User: I'm trying to learn what makes a nanobody (VHH) better against a HicB family antitoxin from Peribacillus. Here are the sequences, with residues numbered sequentially along each chain.
Target: MPIYQFYALIEPRDDSFFVKFPDIESCFTEGTTLSEAVNLAEETLGVYLSFCEDERAEIPKASPLNQMEVIQGTSLVLVQVNTDHFKGRT
Starting nanobody: EVQLVESGGGLVQPGGSLRLSCAASGSISSIFMMAWYRQAPGKGRELVAGILYNGRLRYADSVKGRFTISRDNAKNTLYLQMNSLRPEDTAVYYCAFFSLSRSDGRFKFYWGQGTLVTVSS

The two are predicted to dock like this:
């Protein structure tokens, strides 16, 4: 199935929100609003996982919530993507 | 095994320009991203600029309008043109490829050794 769920960490900054995926070191983004940062995180995740599928590479394993570290000043968001929505022009 | 070698670093005055090059060699598989990162003394490594496999470009806000990332597919070379350099740009600059490792079956970062850029009077 092309549907995946990964937790993202949202770190507020002076005038932006930084978002990273602890399970996927290549997936991070930054937005000026929380809504923008989450939307960009979804796009980044979907693009990366879609590329993994196309290249038949190992899909990173998503960690469950109970394995996430508690980090003061950050928020956790569960991000869901359907990689079919990120298959680009072929 | 991908090997990355940076060049083009050096000492330059504020307002000056430098062009960094990164030559890639070895067994290069599917590349998701080619990027430049930098690390100033006492700070973490940060993204400067990147090219995704689909041609999309990413720049750190601090370098937008001053730095330009580009590539030469024929030579497997990544470039960073740095204009209007500032003392804050002083760092070791690293070339990075995020590409498929055949032996591991997964995408990994491959890093060069770094090239020092110093911006000072």
């Amino acid at each position: 199935m092309p549907i995946y769920q990964f937790y993202a960490l949202i770190e507020p900054r002076d005038d932006s929100f930084f978002v990273k995926f602890p399970d996927i070191e290549s997936c991070f983004t930054e937005g000026t609003t929380l809504s923008e940062a989450v939307n960009l995180a979804e796009e980044t995740l979907g693009v990366y996982l879609s590329f993994c599928e196309d290249e038949r590479a190992e899909i990173p394993k998503a960690s469950p919530l109970n394995q996430m570290e508690v980090i003061q000043g950050t928020s956790l968001v569960l991000v869901q993507v359907n990689t079919d929505h990120f298959k680009g022009r072929t | 095994e991908v090997q990355l070698v940076e060049s083009g670093g050096g000492l330059v005055q504020p307002g000056g320009s430098l062009r960094l090059s990164c030559a890639a060699s070895g067994s290069i598989s599917s590349i998701f991203m080619m990027a430049w990162y930098r690390q100033a003394p006492g700070k973490g490594r940060e993204l400067v600029a990147g090219i995704l496999y689909n041609g999309r470009l990413r720049y750190a806000d601090s370098v937008k309008g001053r730095f330009t990332i580009s590539r030469d597919n024929a030579k497997n070379t990544l470039y960073l043109q740095m204009n209007s350099l500032r003392p804050e740009d002083t760092a070791v600059y690293y070339c990075a490829f995020f590409s498929l490792s055949r032996s591991d079956g997964r995408f990994k970062f491959y890093w060069g050794q770094g090239t020092l850029v110093t911006v000072s009077s």
How does the starting design sit?

Advisor: One caution first: every structure and outcome here is computed by a prediction model, and no experiment has checked any of it. In the model, the binder's F32 (CDR1), Y53 (CDR2) and F107 (CDR3) lie against a greasy patch on a target helix, made of V47, Y48 and F51. Around that patch, the binder's S30 hydrogen-bonds to the target's E55, its R56 forms a salt bridge with E43, and its G105 pairs backbone to backbone with E58. The binder's F98 packs on the target's S26 and Y48, and its F109 on E25. This design is the first baseline.

User: The first candidate carries F98->H and F107->Y, both in CDR3. Does the pair improve binding, or is it a liability?

Advisor: It's a predicted liability, so the baseline stays. In the baseline, F98 packs on the target's S26 and Y48, while F107 covers Y48, F51, C52, E55 and A57. Both mutations add polarity to greasy contacts, which may be the cost. The candidate has no reliable modelled placement, so its new contacts can't be read.

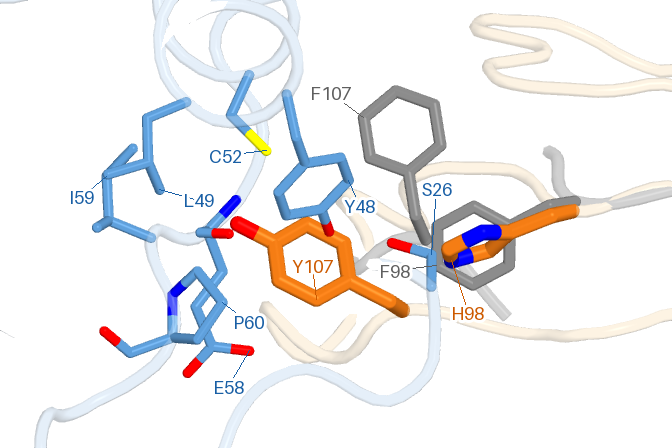
F98->H and F107->Y near the target's S26, Y48 and C52, with the old side chains gray, the new ones orange, the target's residues blue, and the variant laid onto the earlier design's pose. These views use one predicted model apiece and draw its polar contacts as dashes; the description keeps to bonds found in a majority of the models.

User: Summarise the binding consequence of L100->Q, D104->N, R106->G and F107->Q, all in CDR3.

Advisor: Reduced binding, by prediction; the baseline is unchanged. L100 packs on the target's A57 and F107 on the wider patch, while D104 and R106 only graze E58. Swapping two hydrophobic side chains for polar glutamines probably hurts, though the four mutations can't be separated and the model doesn't settle on a pose.

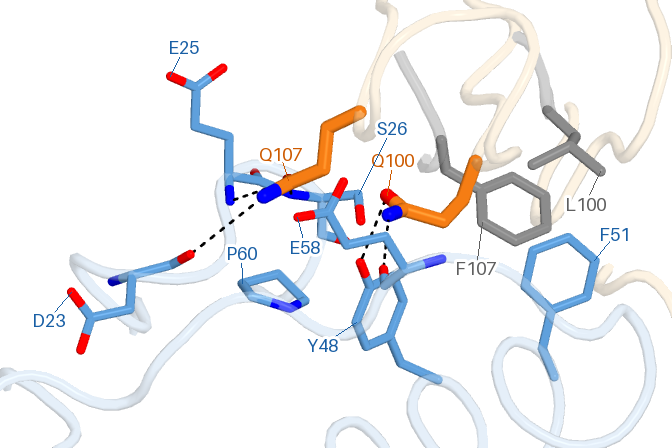
F107->Q and L100->Q, drawn with the target's S26, Y48, F51 and E58.

User: Determine whether F98->T with G105->R retains, exceeds or falls short of the baseline's binding.

Advisor: It roughly retains it, as modelled, and the baseline is kept. T98 still packs on the target's S26 but loses Y48. R105 keeps the backbone pairing with E58, and its side chain adds hydrogen bonds to the backbone of E55 and R56. The gain and the loss may offset each other.

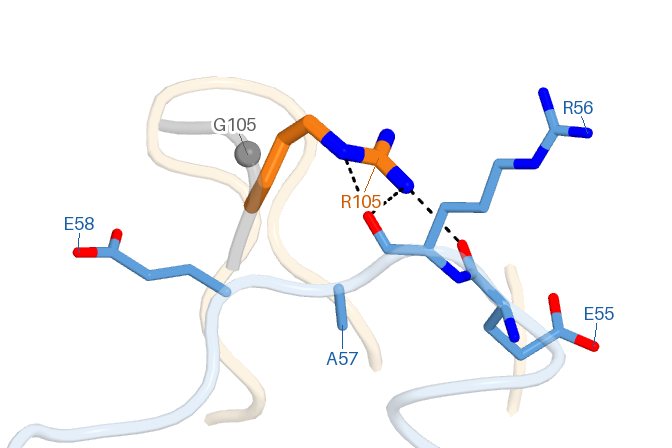
G105->R beside the target's E55, R56, A57 and E58.

User: Next, D104->F and G105->P. Does this candidate improve binding, or is it a liability?

Advisor: A liability, according to the prediction, and it isn't carried forward. G105 pairs with the backbone of the target's E58. Proline has no backbone NH, so that pairing may suffer, but the new pose is too uncertain to show it, and D104->F could contribute too.

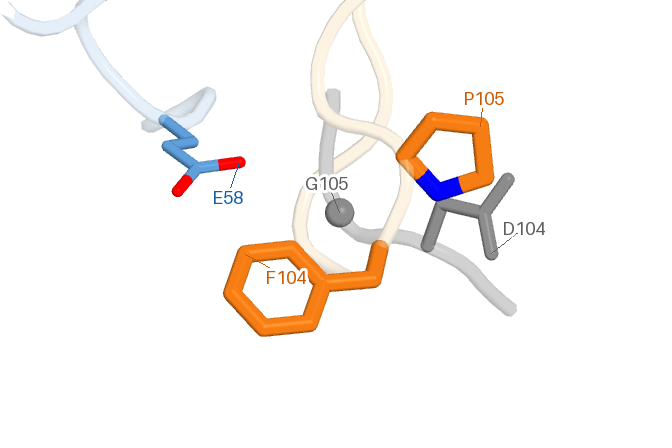
G105->P and D104->F beside the target's E58, with the variant laid onto the earlier design's pose.

User: Summarise the binding consequence of S30->N in CDR1 together with F107->Y.

Advisor: Predicted binding is reduced, and the baseline stands. S30 hydrogen-bonds to and packs on the target's E55; F107 sits on the greasy patch. Asparagine is bulkier than serine and tyrosine more polar than phenylalanine, so either could disturb a close fit. With no dependable pose, the blame can't be assigned.

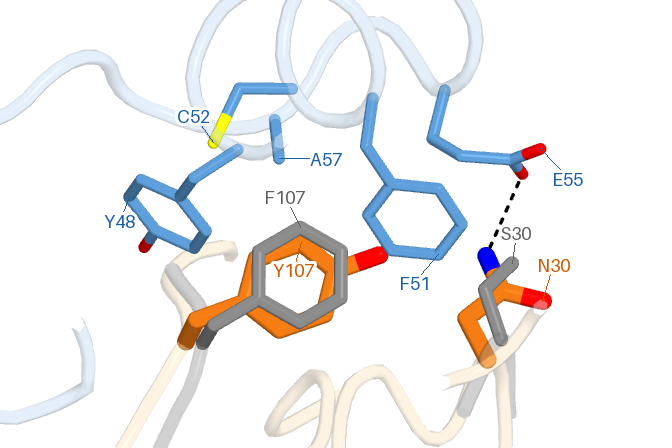
F107->Y and S30->N with the target's Y48, F51, C52, E55 and A57.

User: Determine whether F32->W with S99->L retains, exceeds or falls short of the baseline.

Advisor: It exceeds it in the prediction, so both mutations are carried forward. W32 still packs on the target's V47, Y48 and F51, and its side chain gains a hydrogen bond to the backbone of S26. Position 99 has no steady target contact before or after. The larger aromatic ring, with its polar NH, is a plausible source of the gain.

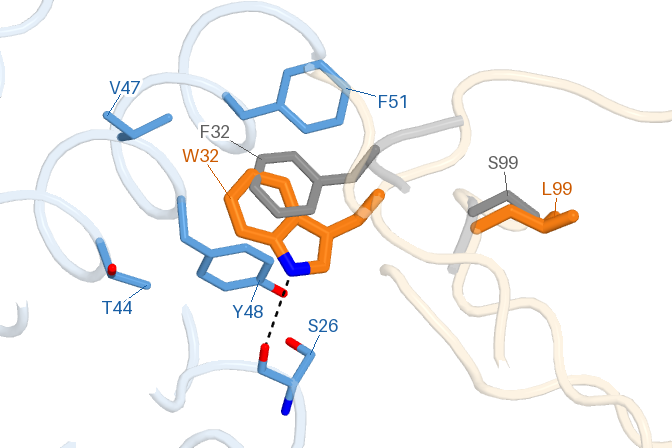
F32->W and S99->L, drawn with the target's S26, V47, Y48 and F51.

User: Now W32->F, which restores the original residue, plus Y53->I in CDR2. Improvement or liability?

Advisor: A predicted improvement, and this becomes the baseline. F32 gives up the hydrogen bond to the target's S26 but packs on it, and stays on V47, Y48 and F51. Y53 packs on V47 and T90; I53 packs on F51 instead. The binder's R58 also gains a hydrogen bond to T44. A compact greasy side chain may suit position 53, but the two mutations aren't isolated.

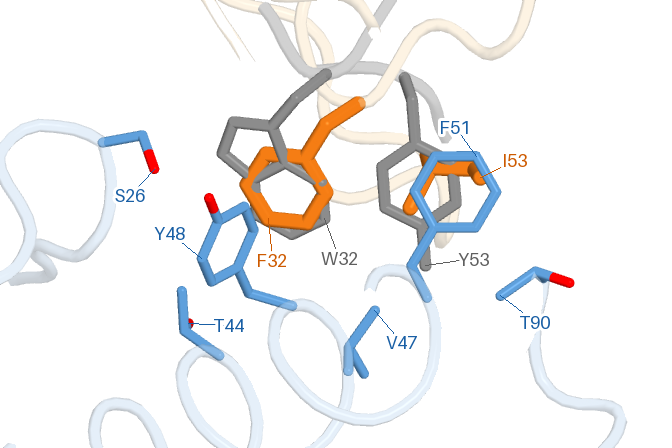
W32->F and Y53->I with the target's S26, V47, Y48, F51 and T90.

User: Summarise the consequence of I53->Y, R58->N, S103->D and F109->S.

Advisor: Far weaker predicted binding; the baseline remains. The mutations put at risk I53's packing on the target's F51, R58's contacts with T29 and T44, and F109's packing on E25. S103 has no steady contact. Losing greasy surface at 109 may matter, but the model offers no trustworthy pose to test that.

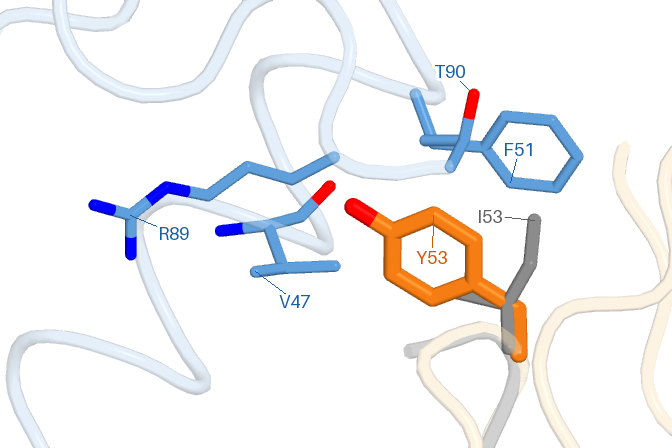
I53->Y near the target's V47, F51, R89 and T90, with the variant laid onto the earlier design's pose.

User: Determine where I53->Y, R58->M, S101->P and R102->S leave binding against the baseline.

Advisor: Far short of it, by prediction, so none is kept. R102 forms a salt bridge with the target's E55, which an uncharged serine can't replace. R58->M likewise removes a group that hydrogen-bonds to T29 and T44. Those losses are a likely part of the drop, though the candidate's own contacts are unresolved.

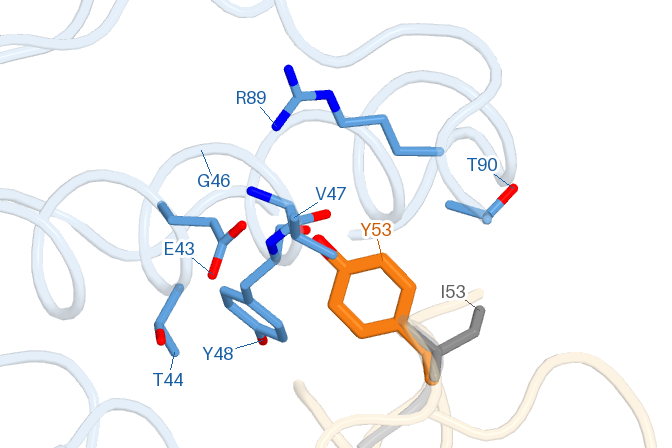
I53->Y with the target's E43, V47, Y48 and T90, the variant laid onto the earlier design's pose.

User: Does combining S30->G, F98->M, R102->N and R106->L improve binding, or is it a liability?

Advisor: It's a severe predicted liability, and the baseline stays. S30 hydrogen-bonds to the target's E55, R102 forms a salt bridge with E55, R106 packs on E58, and F98 covers S26 and Y48. Removing two positive charges beside acidic residues is a reasonable suspect, but the new pose is unclear.

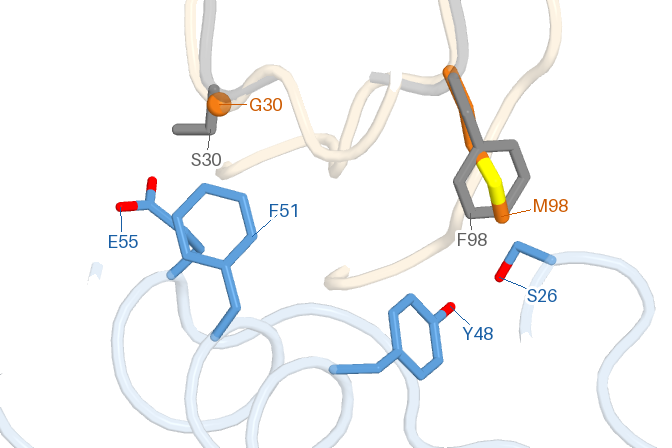
F98->M and S30->G near the target's S26, Y48, F51 and E55, with the variant laid onto the earlier design's pose.

User: Summarise the consequence of R106->K with F107->L.

Advisor: Predicted binding is reduced, so the baseline holds. Locally little is lost: K106 packs on the target's E58 and forms a salt bridge with it, and L107 still touches Y48, F51, C52 and A57. Elsewhere, S30 stops packing on E55 and F32 on S26. Those small losses may contribute, but the contacts don't fully explain the result.

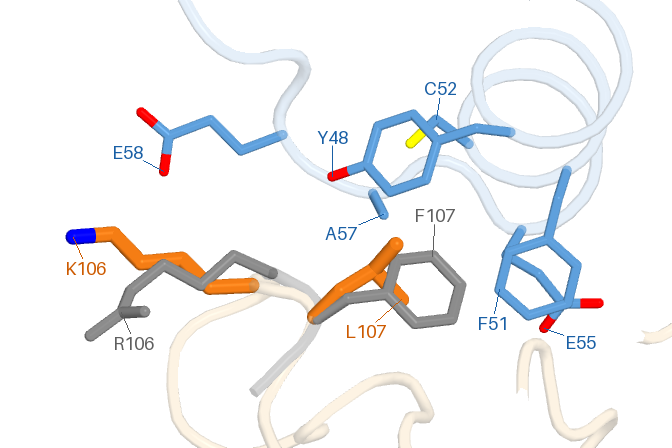
F107->L and R106->K with the target's Y48, F51, C52, E55 and E58.

User: Determine whether M33->N in CDR1 with R58->N in CDR2 retains, exceeds or falls short of the baseline.

Advisor: It falls far short in the prediction, and neither mutation is kept. M33 has no steady target contact, while R58 hydrogen-bonds to T29 and T44 and packs on T29. The shorter asparagine may not reach as far, but that hardly accounts for so large a drop, and the pose isn't resolved.

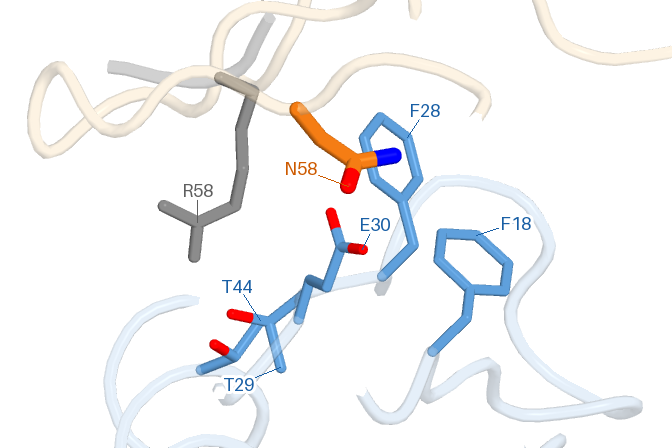
R58->N with the target's F18, F28, T29, E30 and T44.

User: Then R58->N again, this time with L52->I. Improvement or liability?

Advisor: An improvement, as predicted, and the pair enters the baseline. N58 loses the contacts with the target's T29 and T44 but packs on F28, and I52 just reaches T44. These contacts don't explain the gain well. They do show that N58 can be tolerated in the right company.

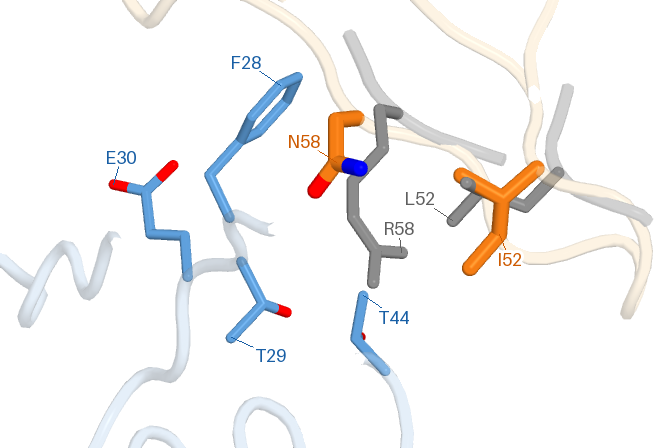
R58->N and L52->I with the target's F28, T29, E30 and T44.

User: Summarise the consequence of G105->R with F107->L on this new baseline.

Advisor: Reduced binding is predicted, and the baseline stays. R105 keeps its backbone pairing with the target's E58 and adds a side-chain hydrogen bond to the backbone of E55. L107 keeps Y48 and F51 but loses C52 and A57, and M33 no longer packs on S26. Leucine's smaller greasy surface may outweigh the added hydrogen bond.

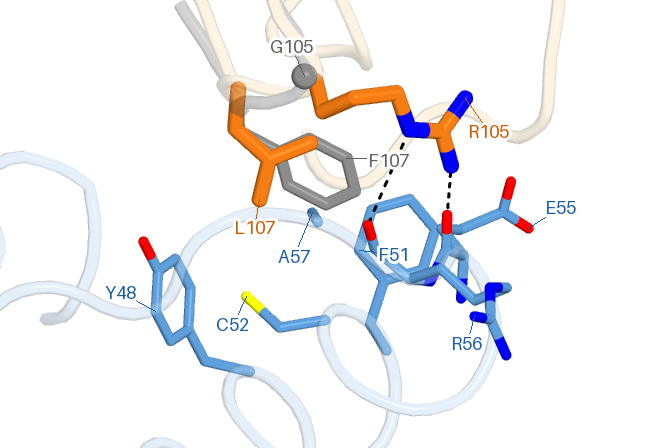
F107->L and G105->R with the target's Y48, F51, C52, E55 and R56.

User: Keep that same pair and add M33->N and F109->T. Does this candidate retain, exceed or fall short of the baseline?

Advisor: It exceeds it, by prediction, and all four mutations are carried forward. N33's side chain hydrogen-bonds to the backbone of the target's S26. T109 swaps packing on E25 for hydrogen bonds to E25 and S26, one of them from its own backbone. N58 also gains contact with T29. L107 now packs only on F51. Since G105->R and F107->L without the other two fall short, adding N33 and T109 together makes the difference, perhaps through these polar contacts.

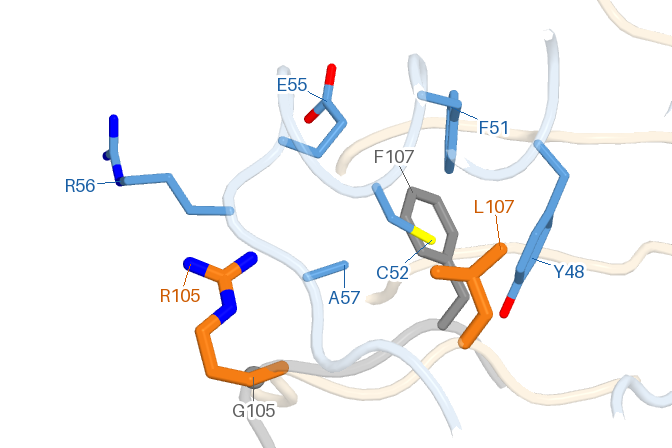
F107->L and G105->R with the target's Y48, F51, E55, R56 and A57.

User: Does L57->T with R106->K improve binding, or is it a liability?

Advisor: Neither; it's predicted to be neutral, so the baseline is retained. R106 loses its packing and salt bridge with the target's E58 when it becomes lysine, and N58 drops its contacts with T29 and E30. In exchange, S29 hydrogen-bonds to E55 and L107 packs on Y48. Position 57 touches nothing steadily. The gains may offset the losses.

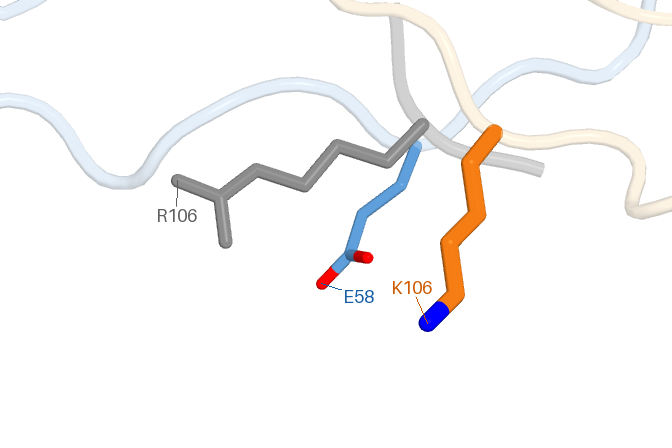
R106->K beside the target's E58.

User: Summarise the consequence of I53->V, N54->I, R56->K and R105->D.

Advisor: Far weaker binding is predicted, and the baseline stays. K56 loses the salt bridge with the target's E43, V53 gives up packing on F51, and D105 brings a negative charge close to E58. D61 also loses its contacts with D15. Charge repulsion and the lost salt bridge are likely contributors, though their shares are unknown.

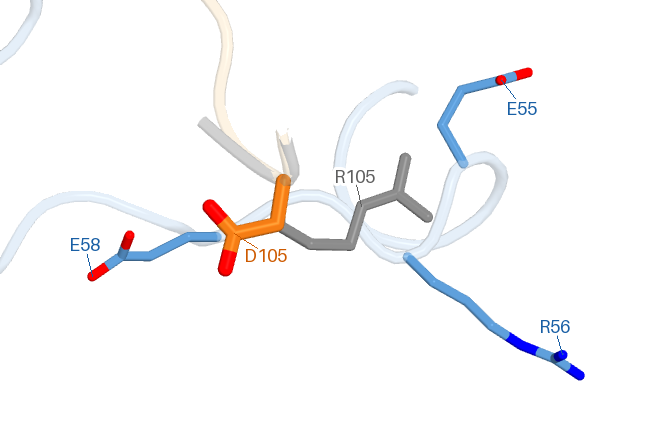
R105->D with the target's E55, R56 and E58.

User: Which design stands as the best, and how does it compare with the start?

Advisor: The best is the baseline set by M33->N, G105->R, F107->L and F109->T, which also carries L52->I, Y53->I, R58->N and S99->L. It is predicted to bind far better than the starting design.
Final nanobody: EVQLVESGGGLVQPGGSLRLSCAASGSISSIFNMAWYRQAPGKGRELVAGIIINGRLNYADSVKGRFTISRDNAKNTLYLQMNSLRPEDTAVYYCAFFLLSRSDRRLKTYWGQGTLVTVSS

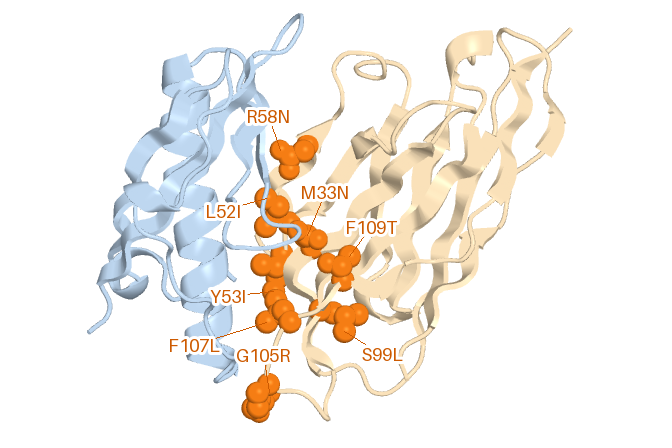
The whole final complex, with the target pale blue, the binder pale orange, and the side chains that differ from the start shown as orange spheres.

User: So what does this target want from a binder?

Advisor: The predictions favor a greasy centre with a polar, positively charged rim. At the centre, the binder's F32, I53 and L107 meet the target's V47, Y48 and F51. Position 32 accepts phenylalanine or tryptophan. Position 53 seems to favor isoleucine, since tyrosine and valine appear only in losing groups after it arrives. Position 107 needs a hydrophobic residue: tyrosine and glutamine occur only in losing sets, and leucine wins only alongside N33 and T109.

On the rim, the target's acidic residues suit arginine: R56 with E43, and R106 with E58. Lysine at 106 is less clear, with one worse and one neutral result, both in pairs. At 105, backbone pairing with E58 persists with glycine, arginine or aspartate, but aspartate's charge looks unwise. S30 is worth keeping for its hydrogen bond to E55, as is F98 for its packing on Y48, although threonine at 98 is tolerated in one pair.

Small polar residues at 33 and 109 suit the target's S26 and E25, at least together. N58 depends on its partners, failing in some sets and succeeding in others. The main things to avoid are polar swaps in the greasy centre, negative charge near E58, and loss of the arginines that face acidic residues. Most mutations were tested in groups, so these are leads to test one at a time.